Substitutions in a nanobody designed against an Aureispira DUF7793 domain-containing protein

Target sequence, possibly a single domain of the protein: MEYSTRSLKIIVRPDNIVEVSTRKDWDQPDTLETAKENAEAMQKIIRGKRMAVLSYVPDQYISKDVMAYYDSIESDEVANALIANSFGAKLIVNAFLRLTGRSLGSTEKGKGPMKVFSKKEEAVRWLLEILAETK

Starting nanobody (VHH) sequence: QVQLQESGGGLVQAGGSLRLSCAASGRTSDIFVFGWFRQAPGKEREFVAAIDWDGGDTNYADSVKGRFTISRDNAKNTVYLQMNSLKPEDTAVYYCAAGIIAIKEEQYEYWGQGTQVTVSS

Structure prediction before any mutation:
């Protein structure tokens, strides 16, 4: 099943992985307004369900305010896998980790673990392992 | 406030090498990426190289790949640009720049004053 916001394409897979990427026709950085719209859409999709997230990190500027906003919101996903293959995408991931104080592979601030991958297949395998856990 | 200071520029013969340094001071905890840019007389400033401060990944303009190497010394808050196999076309003022999530030139927040590199034929 497919959903859209102004900036995002969101695909809900039958295996309960939610794939998130920037829409091909969107060429602007997110603002606080579009970030709130994105967060609301994701919360509606995930709320009350056991789901994991696969995010394609954009090669696009993101402000400290938008990063802080995404870190501040509560979310129910059990894990986040980030695909980061470009210099810009890797920079965004590293900046997010430093600004928020989050660590890869651990649960912090009541949020599910987050991990970075270069290949989709590895990310999906990891998410399915987490989803298969009974607790 | 972050201050950037370049050094190491000068005159060198074609085929030679130079190493540029950029020392950062002030609120260096705000720096996530360093970049080198250059501007030749009568031309627009262009990207040369960048390094992700935390991860160490690098990015290069096609015109300098294989000849230039960007590196960092986190303990000294310093980045380097090793320039080998220099060509007269590399003649320019070289600028160090730094930012948080700077992917494009206009997103780099802090800039040095520049150091002249002149490559003679």
């Amino acid at each position: 099943m497919e959903y859209s916001t102004r900036s995002l394409k969101i695909i809900v897979r039958p295996d309960n992985i939610v794939e998130v990427s920037t829409r091909k026709d969107w060429d602007q950085p997110d603002t606080l307004e579009t970030a709130k719209e994105n967060a609301e859409a994701m919360q509606k999709i995930i709320r009350g369900k056991r789901m994991a997230v696969l995010s394609y990190v954009p090669d696009q500027y993101i402000s400290k305010d938008v990063m802080a906003y995404y870190d501040s919101i509560e979310s129910d996903e059990v894990a986040n896998a980030l695909i980061a293959n470009s210099f810009g995408a890797k920079l965004i991931v590293n900046a997010f980790l430093r600004l928020t104080g989050r660590s890869l592979g651990s649960t912090e601030k009541g949020k599910g673990p987050m991990k970075v991958f270069s290949k989709k297949e590895e990310a999906v395998r990891w998410l399915l392992e987490i989803l298969a856990e009974t607790k | 406030q972050v201050q950037l200071q370049e050094s190491g520029g000068g005159l060198v013969q074609a085929g030679g090498s130079l190493r540029l340094s950029c020392a950062a001071s002030g609120r260096t905890s705000d720096i996530f990426v360093f970049g080198w840019f250059r501007q030749a007389p009568g031309k627009e400033r262009e990207f040369v190289a960048a390094i992700d401060w935390d991860g160490g990944d690098t990015n290069y303009a096609d015109s300098v790949k294989g000849r230039f190497t960007i590196s960092r010394d986190n303990a000294k808050n310093t980045v380097y640009l090793q320039m080998n196999s220099l060509k007269p076309e590399d003649t320019a003022v070289y600028y160090c720049a730094a930012g948080i999530i700077a992917i494009k030139e206009e997103q780099y927040e802090y800039w040095g004053q520049g150091t002249q590199v002149t490559v003679s034929s």

The site comprised a helical face of the target (Phe87 to Leu99), a neighbouring loop (Asp59 to Ile62), and the helical residues Lys64 and Met67. In the starting design, the binder's CDR1 lay against target Arg98, CDR2 gathered around target Phe87, and CDR3 reached towards target Tyr61. Every structure and binding outcome described here was computed, not measured.

Residues are numbered sequentially along each chain, not by an antibody scheme. All substitutions were in the binder, and each variant was compared with the parent sequence, the best design up to that point.

(1) Phe32Ser/Ala102Thr scored far below the parent sequence. Binder Phe32 had rested on target Ala95, Arg98 and Leu99, while binder Ala102 only grazed target Leu91. The variant could not be placed reliably on the target, so its contacts were unknown. Loss of nonpolar surface at position 32 was one plausible cause.

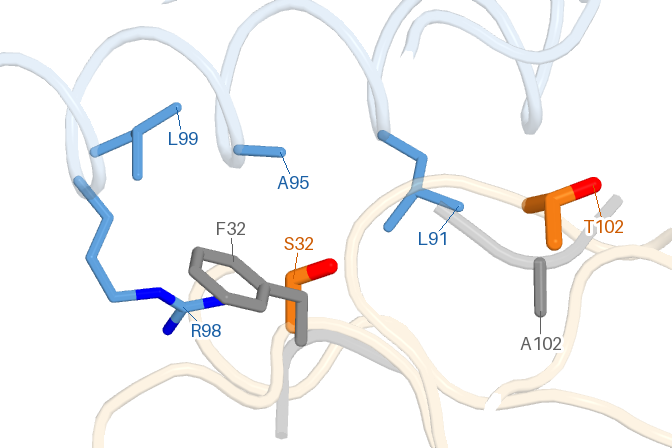
Phe32Ser/Ala102Thr, with old side chains in gray, new ones in orange, and target Leu91, Ala95, Arg98 and Leu99 in blue. Here and below, any dashes link polar atoms that lie close in one sampled model; some don't hold up in repeat predictions, and the text doesn't count them.

(2) Ile31Gln/Asp52Phe was predicted to impair binding severely. The backbone of binder Ile31 had hydrogen-bonded to target Arg98, and binder Asp52 had lain against target Phe87, Leu91 and Asn94, hydrogen-bonding to the last. No dependable complex emerged, but phenylalanine cannot make that side-chain bond and may have been too bulky.

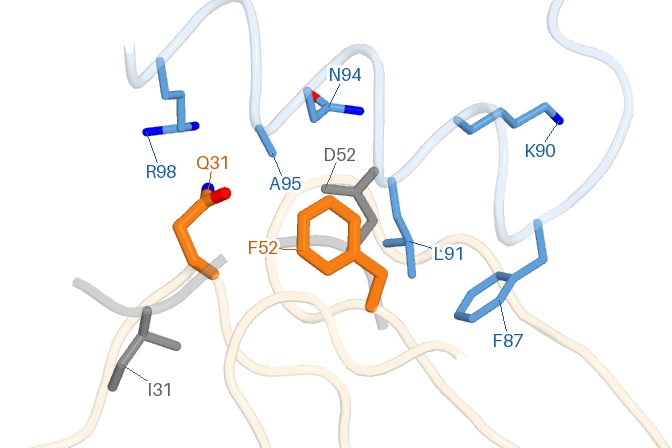
Ile31Gln/Asp52Phe with target Phe87, Leu91, Asn94 and Arg98.

(3) With Phe32Leu/Ile101Leu/Gln107Glu, computed binding went down. Binder Leu32 kept target Ala95 and Arg98 but traded Leu99 for Leu91 and Asn94. Binder Leu101 kept target Tyr61, Met67 and Ala95 but lost Ile62, and binder Glu107 stayed on target Tyr61. The lost nonpolar contacts may have outweighed the new ones.

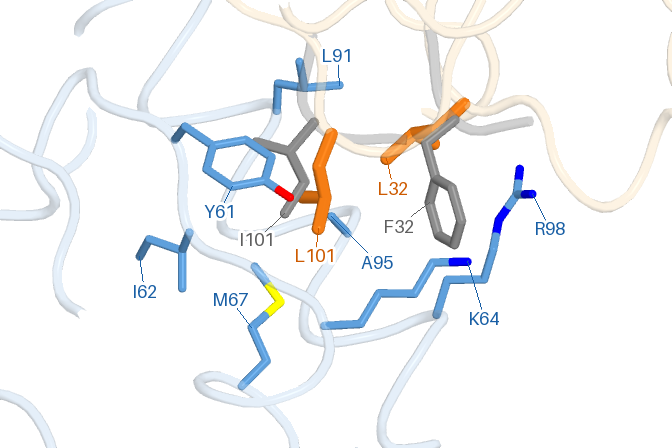
Phe32Leu/Ile101Leu with target Tyr61, Ile62, Met67, Leu91, Ala95 and Arg98.

(4) Ile100Gly/Ile103Val scored about level with the parent sequence and was not kept. Binder position 100 lost target Lys64, and the shorter Val103 only brushed target Gln60 and Gly88, where isoleucine had packed. Other contacts may have compensated: binder Asp30 formed a salt bridge with target Lys64, binder Phe32 reached the same lysine, and binder Ile101 met target Leu91.

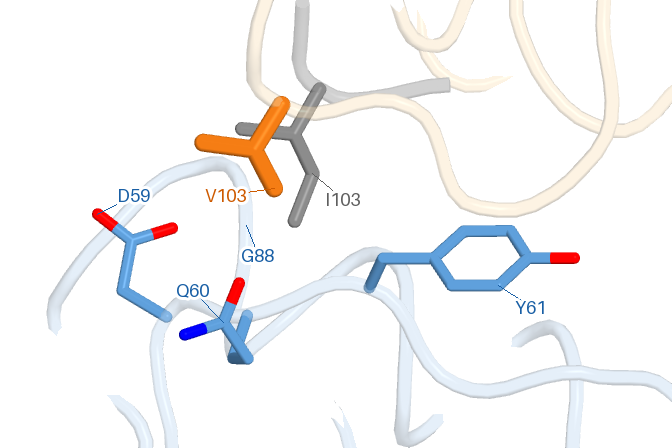
Ile103Val with target Asp59, Gln60, Tyr61 and Gly88.

(5) Phe32Asp/Ile51Leu scored below the parent sequence. Binder Asp32 formed a salt bridge with target Arg98 in place of the ring's packing, and the backbone hydrogen bonds from binder Ser29 and Ile31 to that arginine disappeared. Binder position 51 remained marginal to target Phe87. A charge pair seemed a poor exchange for nonpolar contact and backbone bonding.

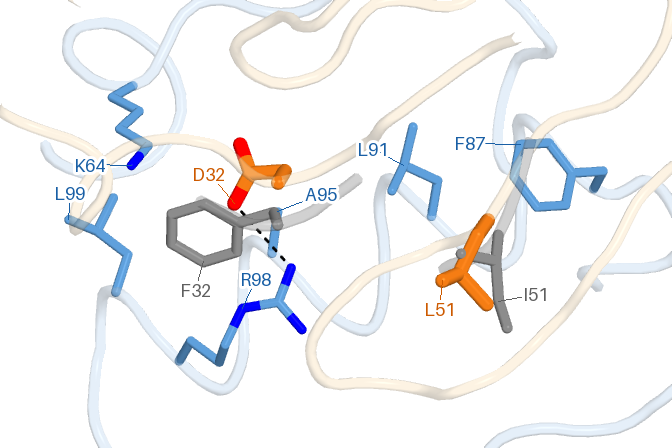
Phe32Asp/Ile51Leu with target Phe87, Ala95, Arg98 and Leu99.

(6) Thr58Asn/Ile103Asp sent computed binding sharply down. Binder position 58 skimmed target Phe87 before and after, whereas binder Asp103 lost the packing on target Gln60 and Gly88 and found no stable replacement. A carboxylate, which is costly to remove from water, probably suited this spot poorly.

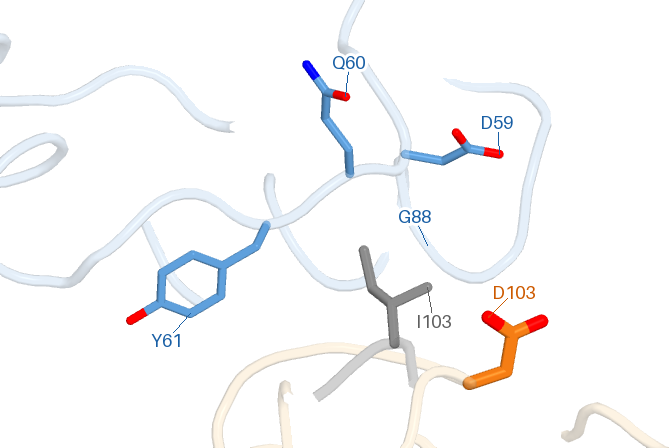
Ile103Asp with target Asp59, Gln60, Tyr61 and Gly88.

(7) Phe32Leu/Ile100Phe was predicted to improve binding, and the variant became the parent sequence. Binder Leu32 shifted from target Leu99 to Leu91 and Asn94, as in variant 3. Binder Phe100 kept target Lys64 and added Ala95, although binder Ile101 lost target Ile62. The larger ring may have complemented the repositioned side chain at 32, but neither substitution was tested alone.

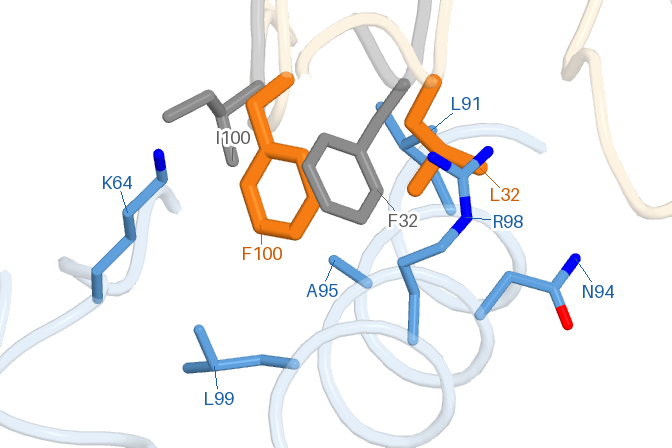
Phe32Leu/Ile100Phe with target Lys64, Leu91, Asn94, Ala95, Arg98 and Leu99.

(8) Asn59Arg/Ala102Arg/Ile103Leu scored far below the parent sequence. Binder Asn59 had lain on target Phe87, binder Ala102 beside target Leu91, and binder Ile103 on target Gln60, Gly88 and Ile92. The variant's orientation was too uncertain to assign contacts. Long, charged arginines may have been hard to accommodate on this largely nonpolar surface.

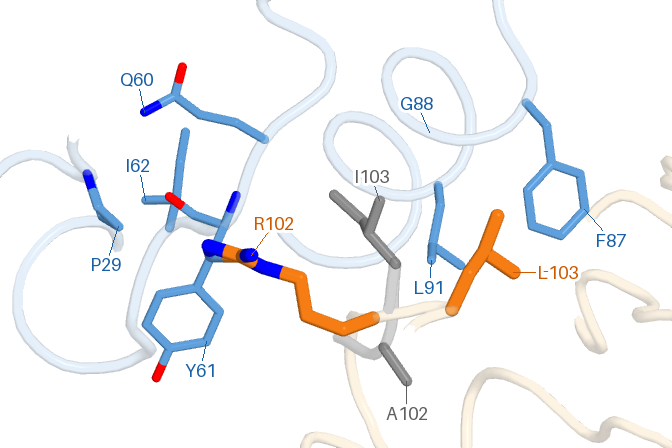
Ala102Arg/Ile103Leu with target Gln60, Tyr61, Phe87, Gly88 and Leu91.

(9) Asp57Trp/Gln107Met was predicted to impair binding. In the parent sequence, binder Asp57 touched target Phe87 and formed a salt bridge with Lys90. Tryptophan gave up both interactions and leaned on target Lys90 and Asn94 instead, while binder Met107 stayed on target Tyr61. The added bulk apparently did not repay those losses, even though binder Phe100 gained target Leu99.

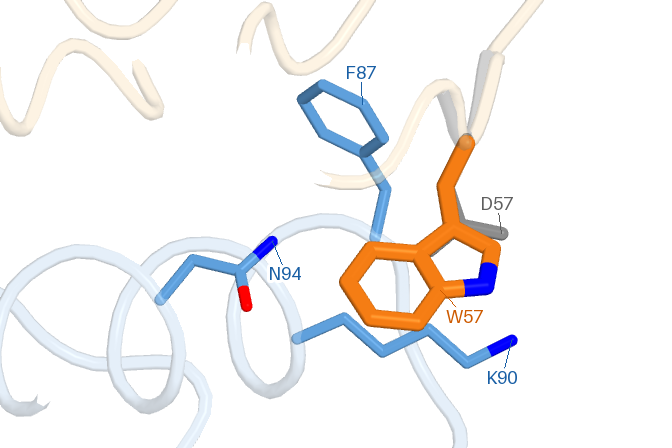
Asp57Trp with target Phe87, Lys90 and Asn94.

(10) For Leu32Phe/Phe100Leu/Ile103Val, computed binding went down. Binder Phe32 returned to target Leu99 at the expense of Leu91 and Asn94. Binder Leu100 held target Lys64 but lost Ala95, and binder Val103 barely reached the target. Thinner packing by the smaller CDR3 side chains may have contributed.

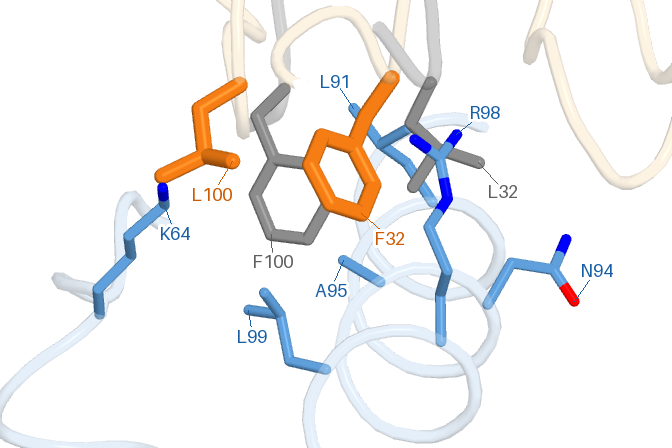
Leu32Phe/Phe100Leu with target Lys64, Leu91, Asn94, Ala95 and Leu99.

(11) Ile31His/Asp54Pro was predicted to impair binding greatly. Binder His31 rested against target Arg98 without the former backbone hydrogen bond, and binder Pro54 could not maintain the salt bridge to it. Binder Ser29 also lost its bond to the arginine, and binder Leu32 left target Leu91 and Asn94. Binder Trp53 gained packing and a backbone bond with target Arg98, but these apparently could not replace the original network.

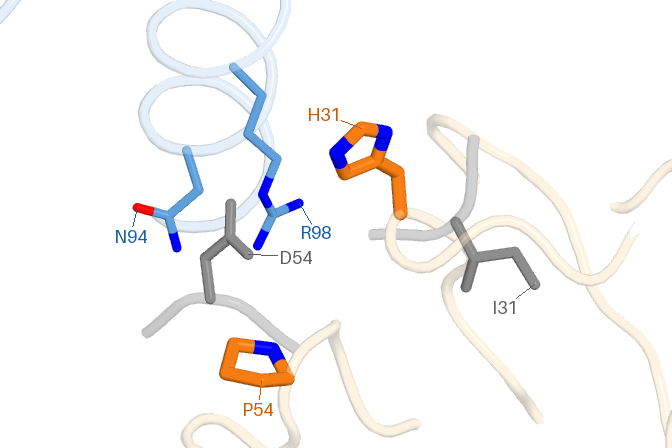
Ile31His/Asp54Pro with target Asn94 and Arg98.

(12) Ile31Val/Ile101Leu/Gln107Glu scored above the parent sequence and replaced it. Binder Val31 preserved the backbone bond to target Arg98, and binder Glu107 remained on target Tyr61. Binder Leu101 gave up target Met67 but added Ile62, Leu91 and Ile92, suggesting a closer hydrophobic fit between loop and helix. Ile101Leu/Gln107Glu had also appeared in variant 3, so its value may have depended on binder Phe100 or Val31, both absent there.

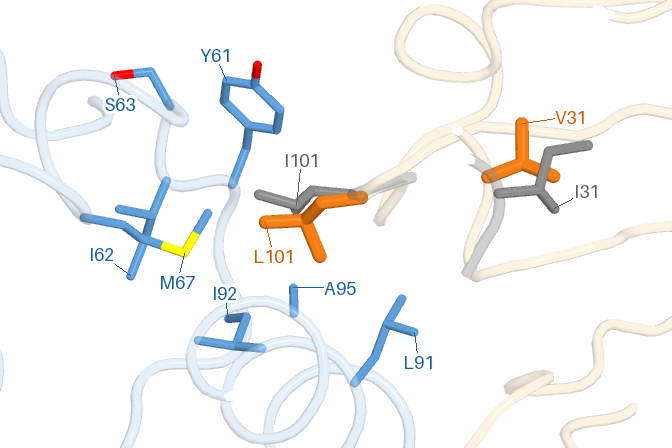
Ile31Val/Ile101Leu with target Tyr61, Ile62, Met67, Leu91, Ile92 and Ala95.

(13) With Asn59Ser/Phe100Asp, computed binding went down steeply. Binder Ser59 still met target Phe87. Binder Asp100 retained target Lys64 but lost Ala95 and Leu99, which the ring had covered in the parent sequence, and binder Leu32 lost target Leu91 and Asn94. Despite the nearby lysine, a negative charge seemed ill suited to this partly nonpolar patch.

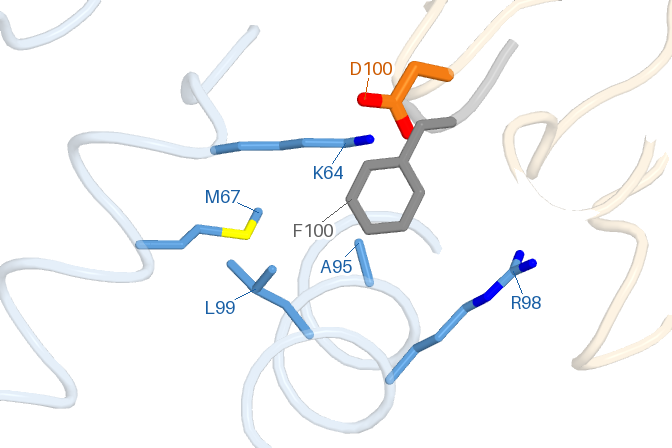
Phe100Asp with target Lys64, Met67, Ala95 and Leu99.

(14) Leu32Gly/Ile51Phe/Ile103Ser scored below the parent sequence. Binder Gly32 kept only faint contact with target Leu91 and Arg98, binder Ser103 made no lasting contact, and binder Phe51 stayed at the fringe of target Phe87. Binder Val31 also lost its bond to target Arg98. Removing two aliphatic side chains probably cost more than was gained elsewhere, including a salt bridge from binder Asp57 to target Lys90.

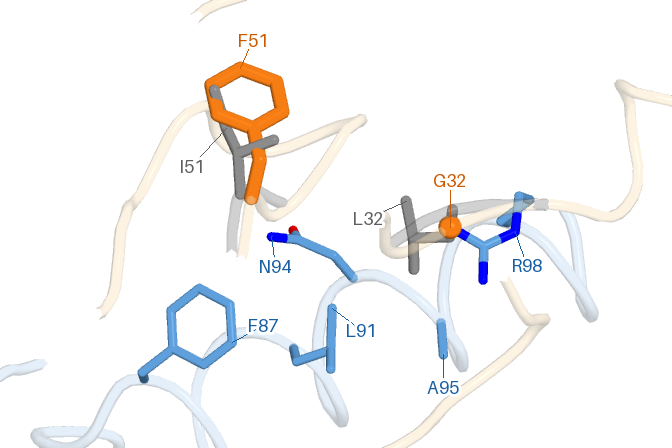
Leu32Gly/Ile51Phe with target Phe87, Leu91, Asn94, Ala95 and Arg98.

(15) With Gly55Ser/Gly99Ala, computed binding went up, and both substitutions were carried forward. Binder position 55 still only grazed target Asn94, and position 99 had no persistent target contact either way, so direct contacts did not explain the result. Binder Phe100 gained target Met67, and binder Ile103 gained target Tyr61. Replacing flexible glycines may have steadied the loops.

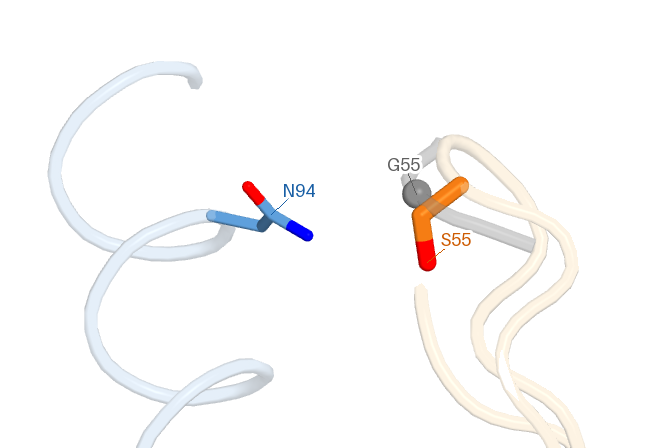
Gly55Ser with target Asn94.

(16) Asp57Leu/Glu107Trp scored far below the parent sequence. Binder Leu57 kept target Phe87 and added Lys90, while binder Trp107 kept target Tyr61 and added Gln60. Despite these and other gains, binder Val31 lost its bond to target Arg98, and binder Leu32 and Val33 lost target Leu91 and Phe87, respectively. Hydrophobic bulk at the edges may have unsettled the centre of the interface.

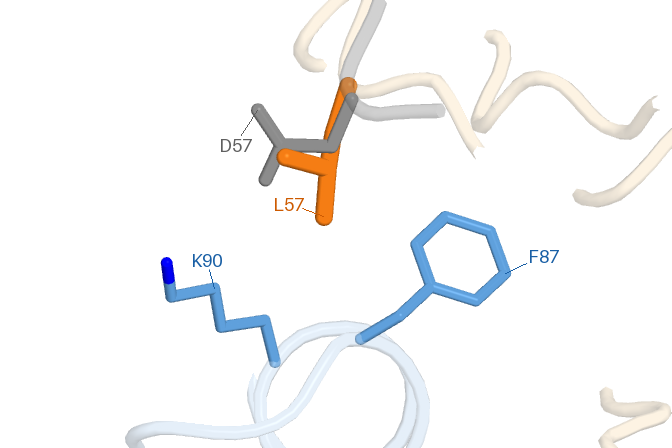
Asp57Leu with target Phe87 and Lys90.

The best design was variant 15, which carried Ile31Val/Phe32Leu/Gly55Ser/Gly99Ala/Ile100Phe/Ile101Leu/Gln107Glu. It scored far above the starting design, and its interface was predicted with confidence.

Final sequence: QVQLQESGGGLVQAGGSLRLSCAASGRTSDVLVFGWFRQAPGKEREFVAAIDWDSGDTNYADSVKGRFTISRDNAKNTVYLQMNSLKPEDTAVYYCAAAFLAIKEEEYEYWGQGTQVTVSS

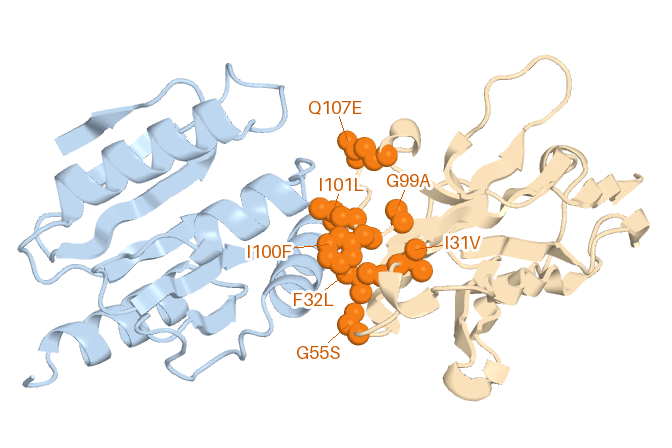
The final complex, with the target in pale blue, the binder in pale orange, and side chains that differ from the start as orange spheres.

Overall, the predictions favored a hydrophobic centre bordered by polar anchors, although substitutions were always combined and individual roles remained inferences. The preferred binder had leucine at 32 against target Leu91, Asn94, Ala95 and Arg98, and an aromatic ring at 100 across target Lys64, Met67, Ala95 and Leu99. In that setting, leucine at 101 and isoleucine at 103 spanned the target's Tyr61 loop and the adjacent helix. Serine at 55 and alanine at 99 were together favored over glycines.

The predictions also favored keeping target Arg98 held by the binder backbone at 29 and 31 and by binder Asp54, and target Asn94 hydrogen-bonded to binder Asp52. Target Phe87 stayed surrounded by the modest side chains of binder Val33, Ala50, Asp52, Asp57 and Asn59. Disfavored variants had very small or acidic residues at 32 or 103, aspartate at 100, proline at 54, arginines at 59 and 102, or large hydrophobic residues at 52, 57 or 107.